A lone phenylalanine sits among the many charged side chains of the binding site on this target, a DUF2490 domain-containing protein from Bacteroidota. The binder is a helical miniprotein of 85 residues.

Target sequence: MRIRIYLLLLAILFNFVSYAQTDPSTWIELGFSKKVVKNLKVEFNPELRLFCDFKMDTYILEGGLSYKLHKYLTIAGYYRYEKEWDYKKSTGAYKGQVASNRIAFDAKSGFDLNRFDFQFRLRYTNGADFDQTTDDKASYFRYRAKIDYDIKGSKFAPYFSVEAFHDLILDHVDKVRYTGGLSYPINDRHELGLFYRFQDYSEADKSGTNIIGIGYSLKF

Starting binder: DAEEAAAERRKRYVKALIRRYMRVADRDPNAIDLEGMSEAELAAVVKQLIDQAEANAGQDDGVSRRERDSYYDLQRYYRYYKARQ

Predicted complex (target, then binder):
Amino acid sequence: MRIRIYLLLLAILFNFVSYAQTDPSTWIELGFSKKVVKNLKVEFNPELRLFCDFKMDTYILEGGLSYKLHKYLTIAGYYRYEKEWDYKKSTGAYKGQVASNRIAFDAKSGFDLNRFDFQFRLRYTNGADFDQTTDDKASYFRYRAKIDYDIKGSKFAPYFSVEAFHDLILDHVDKVRYTGGLSYPINDRHELGLFYRFQDYSEADKSGTNIIGIGYSLKF
Amino acid sequence: DAEEAAAERRKRYVKALIRRYMRVADRDPNAIDLEGMSEAELAAVVKQLIDQAEANAGQDDGVSRRERDSYYDLQRYYRYYKARQ
């Protein structure tokens, strides 16, 4: 049973990669957290994004606090610093880089049903480039739903998520992010992940983004 | 009121959008005096920039990812603006 499930997931993942019209980007997502008091966690979530040729795309440093208000409600607040590299399309020559910041506020909920774990997140973000004179470059609501499956007798847990990015200034969903992956909890503190992600954009002539990613999280 | 505040926020947003496009396209972000413009005047500037970019589409050598993304942001705003007319 388990080896057939793994083969099916691999075949599905292979078909997604074969269907992609552009070479995939690589994302590396790290998560560090510590429960500092009951119901309160400090989080630090660095991220590295590379183009398909492993040229630097973006790095992200995100830190914040999350608090479990209720069995079914966690709230959180984050600060996020990003630095993004830019290149000429035709030559690949370095053009420059831009730093930006973003704040985020989350409301998260979820429940288990048998071997399925359902998670929902509402996120508000607001951010701008550091060379802007205002902080209202972009305001978004982000709606994410995620499902994880607990395979009996296996530490591999497949998951799938969808997230819609709702531009609050123009009242329009301009991006939808699909993620499918496997998580592997090495122990109670360490977890690895491998995922495929596709970002679909509202502009008809803007090609979607294919991403292969690796995750690691550590709970102190 | 809430609608007037939203309109002023949109005007600040589109001004920032125009300035970012100009900067990433290696143009002076202050070349166009945007202060005091109405939303209709700002939308006209956005349309002019879109038309210039489309006229140059066969010469897309040197266009960066950020420039192309900023161009898509101009298109998204203009589509929003036209839907409201």

Every structure and effect described here comes from a computed prediction of the interface, not from measurement. Each step mutates the template, meaning the best binder so far.

## Step 1: Positions 72 and 80

Does p.Tyr72Arg/p.Tyr80Asp impair binding to the target? Yes, predicted binding is severely impaired, and the template stays. In the binder's third helix, Tyr72 lies against target Glu203, Asp205 and Lys206 and hydrogen-bonds to the Asp205 backbone, while Tyr80 covers target Leu170. The mutant cannot be placed reliably on the target. Trading two broad rings for charges may remove needed packing, but neither mutation is tested alone.

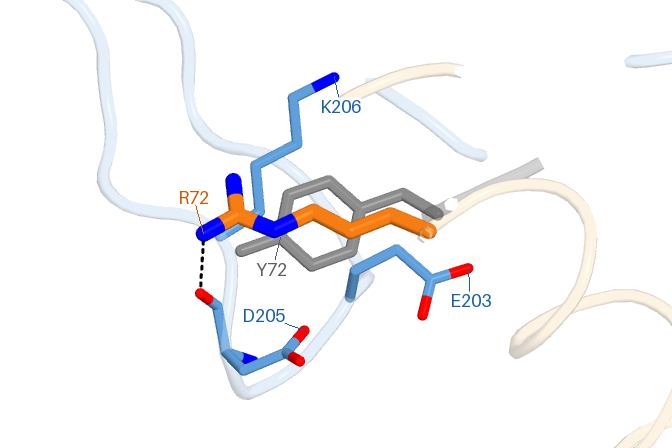
The p.Tyr72Arg site, with the old side chain in gray, the new one in orange, and target Glu203, Asp205 and Lys206 in blue. These views use one predicted model apiece and draw its polar contacts as dashes; the text goes by what most predictions agree on, which may be fewer bonds.

## Step 2: Positions 24 and 26

Would you rate p.Val24Ala/p.Asp26Gly as positive, negative or null for affinity? Null, the prediction suggests, so the template is unchanged. Target Lys95 hydrogen-bonds to the backbone of binder Val24 and pairs with Asp26 in the adjoining loop. Ala24 only grazes that lysine and Gly26 has no lasting contact, so these links appear dispensable.

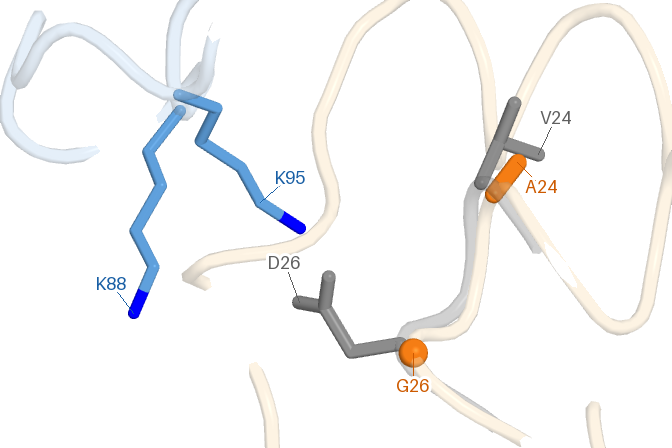
The p.Val24Ala/p.Asp26Gly sites with target Lys88 and Lys95.

## Step 3: Positions 12, 64 and 69

Does p.Arg12Asn/p.Ser64Leu/p.Asp69Gln make the binder bind better? No, it is predicted to bind far worse and is set aside. Binder Asn12 lacks the arginine's salt bridge to target Asp136, and Gln69 reduces a salt bridge with target Lys206 to a hydrogen bond. In the loop before the third helix, Leu64 cannot reproduce the serine's hydrogen bond to target Asp86. Salt bridges to target Lys95 also vanish, and any of these losses could contribute.

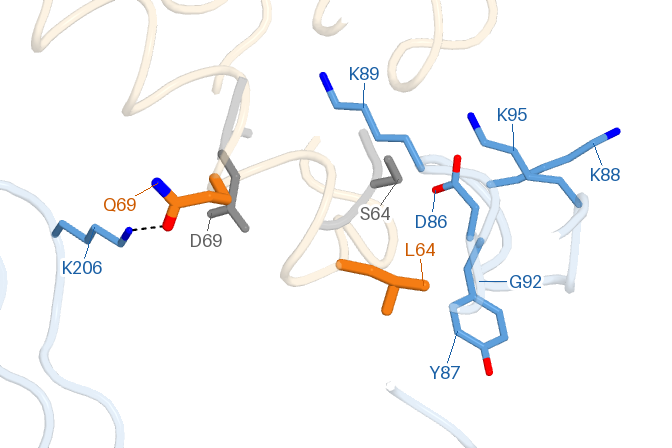
The p.Ser64Leu/p.Asp69Gln sites with target Asp86, Tyr87, Lys95 and Lys206.

## Step 4: Positions 9 and 13

Is the effect of p.Arg9Ile/p.Tyr13Phe on affinity positive, negative or null? The computed effect is null, and the template stands. In the binder's first helix, Ile9 gives up the arginine's contact with target Asp136. Phe13 rests against target Ile169 and Leu170 as the tyrosine does, suggesting that this greasy patch has little use for the hydroxyl.

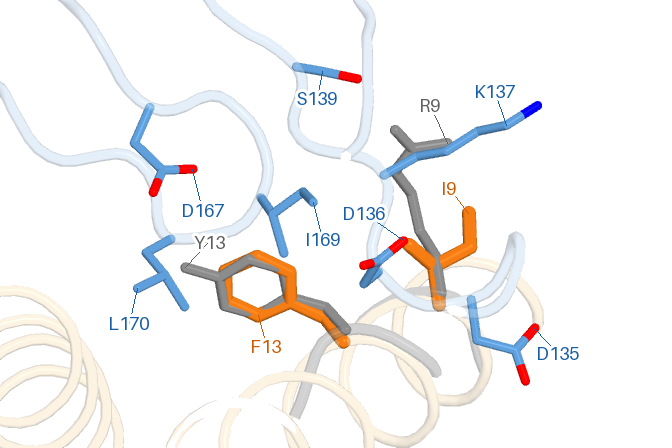
The p.Arg9Ile/p.Tyr13Phe sites with target Asp136, Ile169 and Leu170.

## Step 5: Positions 9 and 20

After p.Arg9Lys/p.Arg20Leu, does binding go down? No, it is expected to stay level, and neither mutation is kept. Binder Lys9 leaves target Asp136 and merely brushes Ser139. Binder position 20 skims target Asp129 as either arginine or leucine, so there is probably little to lose.

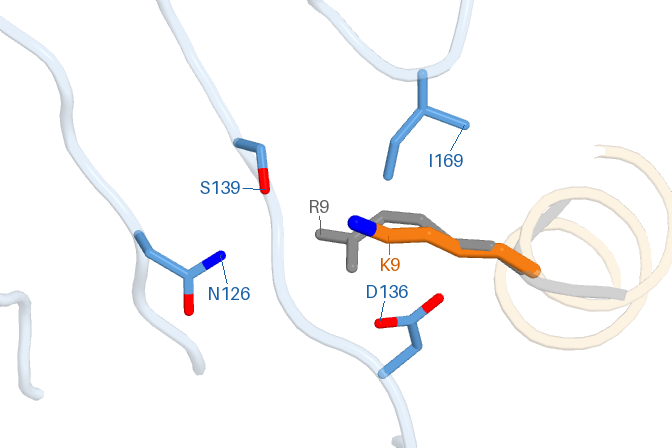
The p.Arg9Lys site with target Asp136, Ser139 and Ile169.

## Step 6: Position 26

If p.Asp26Gly goes into the binder alone, is the complex more or less stable? About equally stable, as modelled, so the template remains. The salt bridge to target Lys95 disappears with nothing in its place. Surface charge pairs often earn little because water solvates the separated partners well, which may apply here.

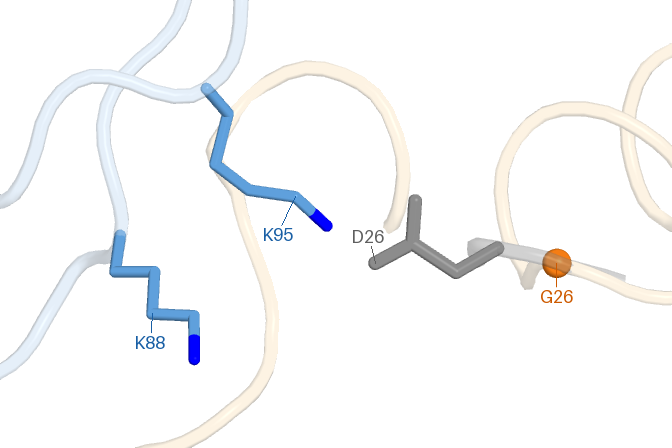
The p.Asp26Gly site with target Lys88 and Lys95.

## Step 7: Positions 24 and 66

Does p.Val24Ala/p.Arg66Ile impair binding? No, it improves predicted binding and becomes the template. Binder Ala24 keeps the backbone hydrogen bond to target Lys95. Early in the third helix, Ile66 gives up the arginine's salt bridges to target Glu84 and Asp129 but nestles against Glu84, Asp86 and Val98, retaining its backbone bond to Asp86. Nonpolar packing may compensate, though the contacts do not clearly explain the gain.

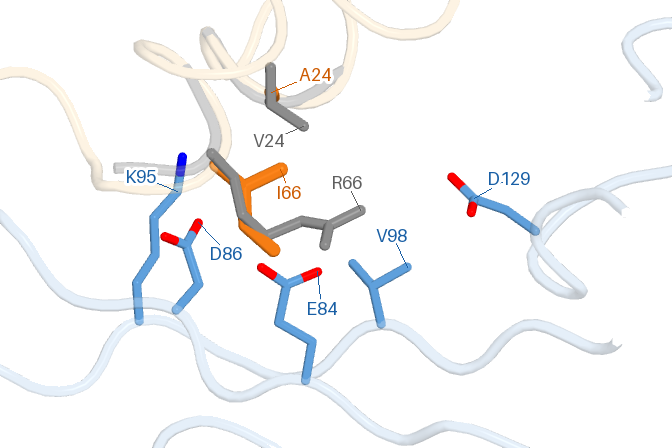
The p.Val24Ala/p.Arg66Ile sites with target Glu84, Asp86, Lys95, Val98 and Asp129.

## Step 8: Positions 24, 63 and 66

How would you rate p.Ala24Trp/p.Val63Gln/p.Ile66Tyr for affinity? Negative, by prediction, so the template holds. All three binder positions keep their backbone hydrogen bonds, and Trp24 reaches target Val98. Binder Tyr66 now hydrogen-bonds to target Glu84, while binder Arg65 loses its salt bridge to that glutamate. The larger ring may displace its neighbor, although the other mutations could share the blame.

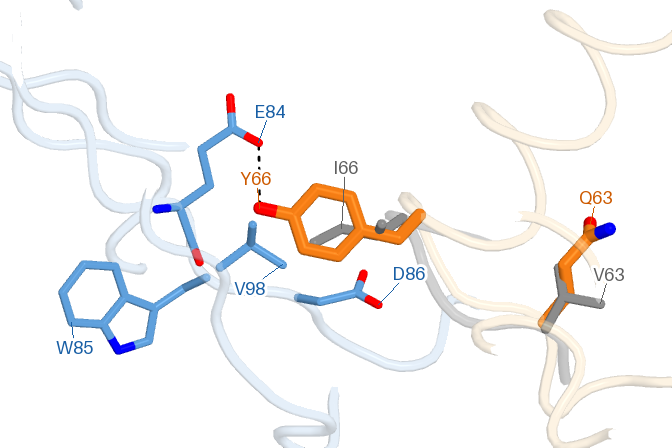
The p.Val63Gln/p.Ile66Tyr sites with target Glu84, Trp85, Asp86 and Val98.

## Step 9: Position 76

Does p.Arg76Ile make the binder hold the target better? No, predicted binding stays about the same, and Arg76 is retained. Isoleucine at this third-helix position loses the salt bridge to target Asp174 but still leans on target Glu203, so the charge seems optional.

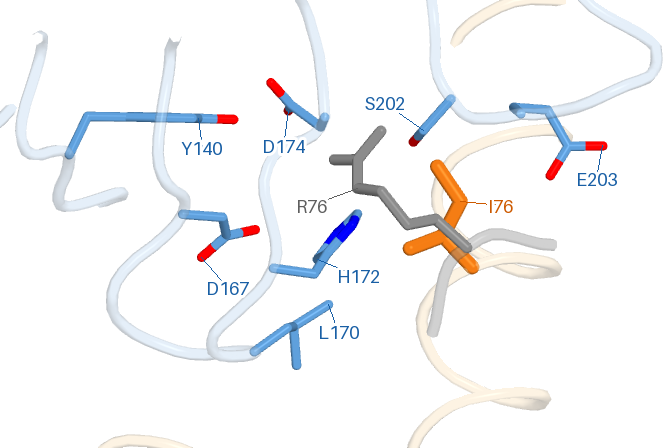
The p.Arg76Ile site with target Leu170, His172, Asp174 and Glu203.

## Step 10: Position 75

Is the effect of p.Gln75Lys on affinity positive, negative or null? The computed effect is positive, and the mutation joins the template. Glutamine in the binder's third helix hardly reaches target Asp205, whereas lysine forms a salt bridge with it. A long, positive side chain plausibly suits this acidic loop residue. Elsewhere, binder Arg20 pairs with target Glu84, and binder Asp69 with target Lys206.

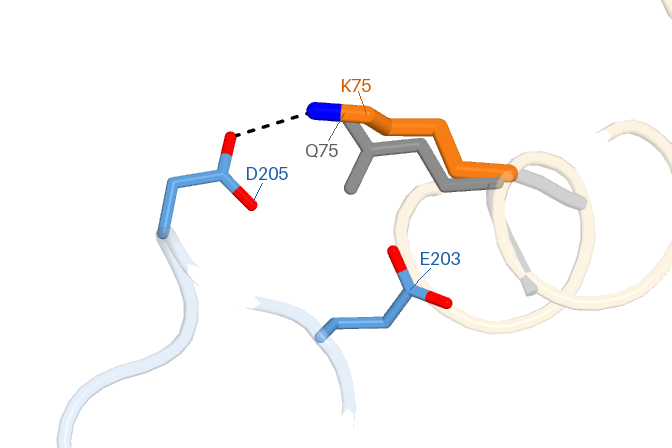
The p.Gln75Lys site with target Glu203 and Asp205.

## Step 11: Positions 66, 68 and 80

After p.Ile66Arg/p.Arg68Glu/p.Tyr80Leu, does binding go down? No, it is predicted to go up, giving a new template. Binder Arg66 recovers its salt bridges to target Glu84 and Asp129. Where binder Arg68 has no stable partner, Glu68 pairs with target Lys89, and binder Leu80 keeps target Leu170 while adding His172. The charge reversal is an appealing explanation, but it is not isolated. Position 66 has now changed in both directions within improved variants, so neither residue is shown to be superior.

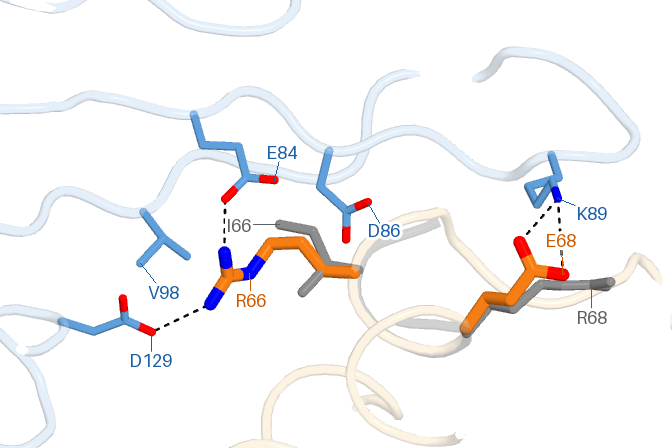
The p.Ile66Arg/p.Arg68Glu sites with target Glu84, Asp86, Lys89 and Asp129.

## Step 12: Positions 64 and 65

With p.Ser64Phe/p.Arg65His in the binder, is the complex more or less stable? Far less stable, as modelled, and the pair is dropped. Binder Ser64 hydrogen-bonds to target Asp86 and Lys95. Binder Arg65 lies against the target's Phe51, pairs with Asp57 and Glu84, and bonds to the Trp85 backbone. In the mutant, Phe64 moves over to target Phe51 and His65 to target Lys89, suggesting that the whole segment loses its seating.

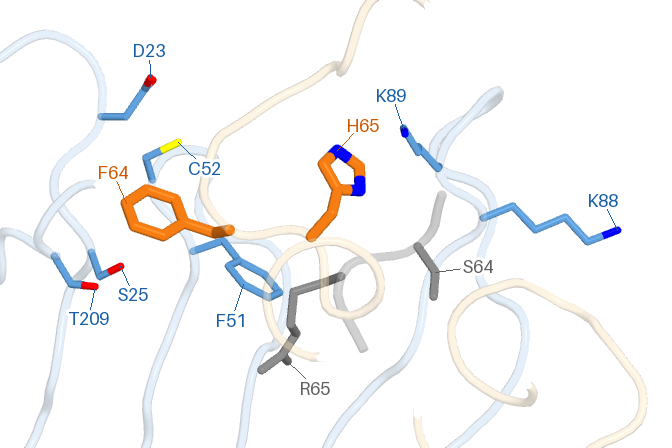
The p.Ser64Phe/p.Arg65His sites with target Phe51, Cys52, Lys89 and Thr209.

## Step 13: Positions 9 and 25

Does p.Arg9His/p.Ala25Tyr impair binding? No, predicted binding is left intact, and the template does not change. Binder His9 stays against target Ile169 but lacks the arginine's polar links to Asp136 and Ser139. Binder position 25 scarcely meets target Lys95 with either side chain. Both positions look permissive.

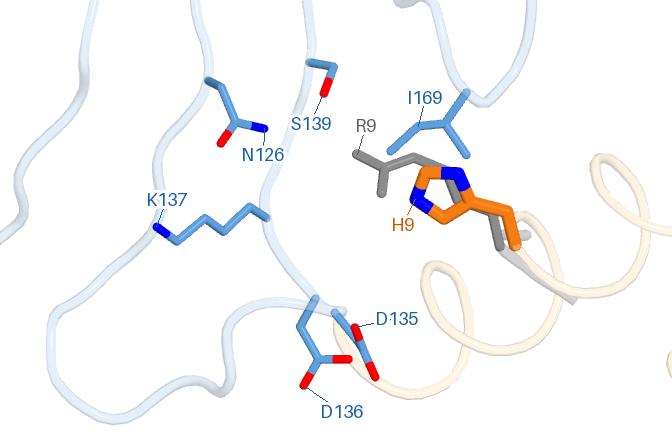
The p.Arg9His site with target Asp136, Ser139 and Ile169.

## Step 14: Position 64

Would you rate p.Ser64Gln as positive, negative or null for affinity? Negative, the prediction suggests, so serine stays. Glutamine rests on target Lys89 and forfeits the hydrogen bonds to Asp86 and Lys95. Backbone bonds from binder Asp61 and Val63 to target Ser90 and Lys89 also go. A small polar residue probably lets this loop sit close, which fits the leucine and phenylalanine variants too.

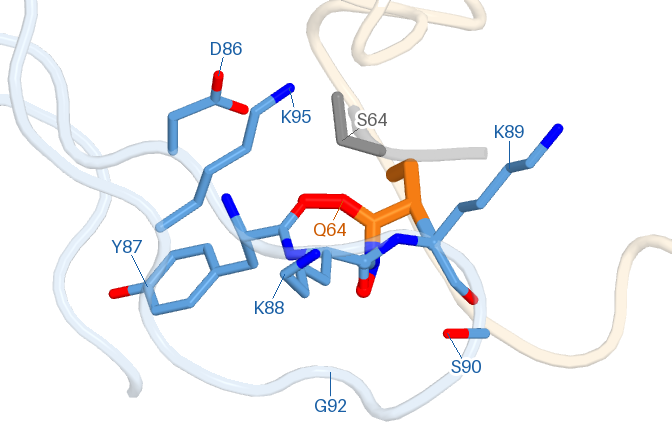
The p.Ser64Gln site with target Asp86, Lys89, Ser90 and Lys95.

## Step 15: Position 61

Does p.Asp61Glu make the binder bind better? No, computed binding stays about the same, and the mutation is not adopted. Asp61 in the binder's loop pairs with target Lys88 and makes a backbone hydrogen bond to Ser90. The longer glutamate only brushes Ser90, so those contacts seem to contribute little.

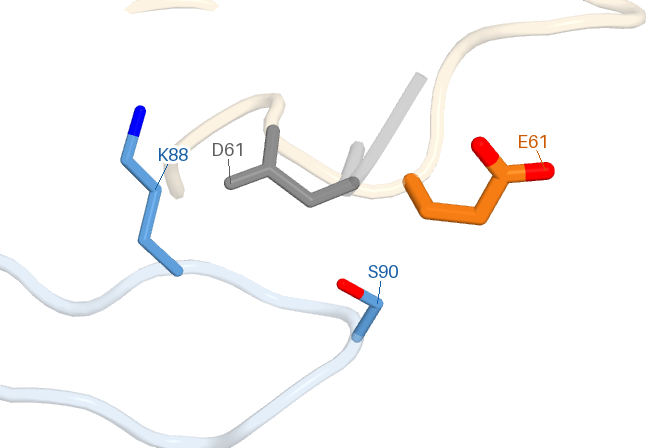
The p.Asp61Glu site with target Lys88 and Ser90.

## The binder and its target

The best design is the template from step 11, predicted to bind far better than the start. It carries p.Val24Ala/p.Arg68Glu/p.Gln75Lys/p.Tyr80Leu.

Final binder: DAEEAAAERRKRYVKALIRRYMRAADRDPNAIDLEGMSEAELAAVVKQLIDQAEANAGQDDGVSRREEDSYYDLKRYYRLYKARQ

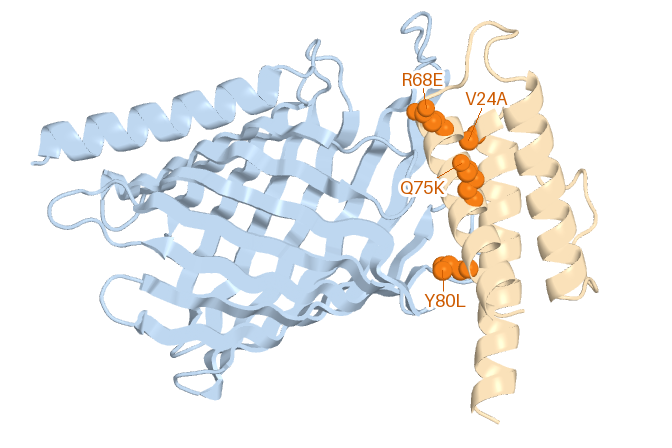
The whole final complex, with the target in pale blue, the binder in pale orange and side chains that differ from the start as orange spheres.

The predictions favor a binder anchored by its third helix and the preceding loop. Single mutations support a small hydrogen-bonding serine at 64, facing target Asp86, and a lysine at 75, facing target Asp205. Combined mutations suggest arginine at 65 for target Phe51, Asp57 and Glu84, glutamate at 68 for target Lys89, tyrosine at 72 along target Asp205 and Lys206, and a hydrophobic side chain at 80 over target Leu170.

Binder position 66 accepts arginine or isoleucine, and positions 9, 26, 61 and 76 tolerate the changes tried. The predictions argue against enlarging Ser64, disturbing Arg65 or replacing both tyrosines at 72 and 80 with charged residues.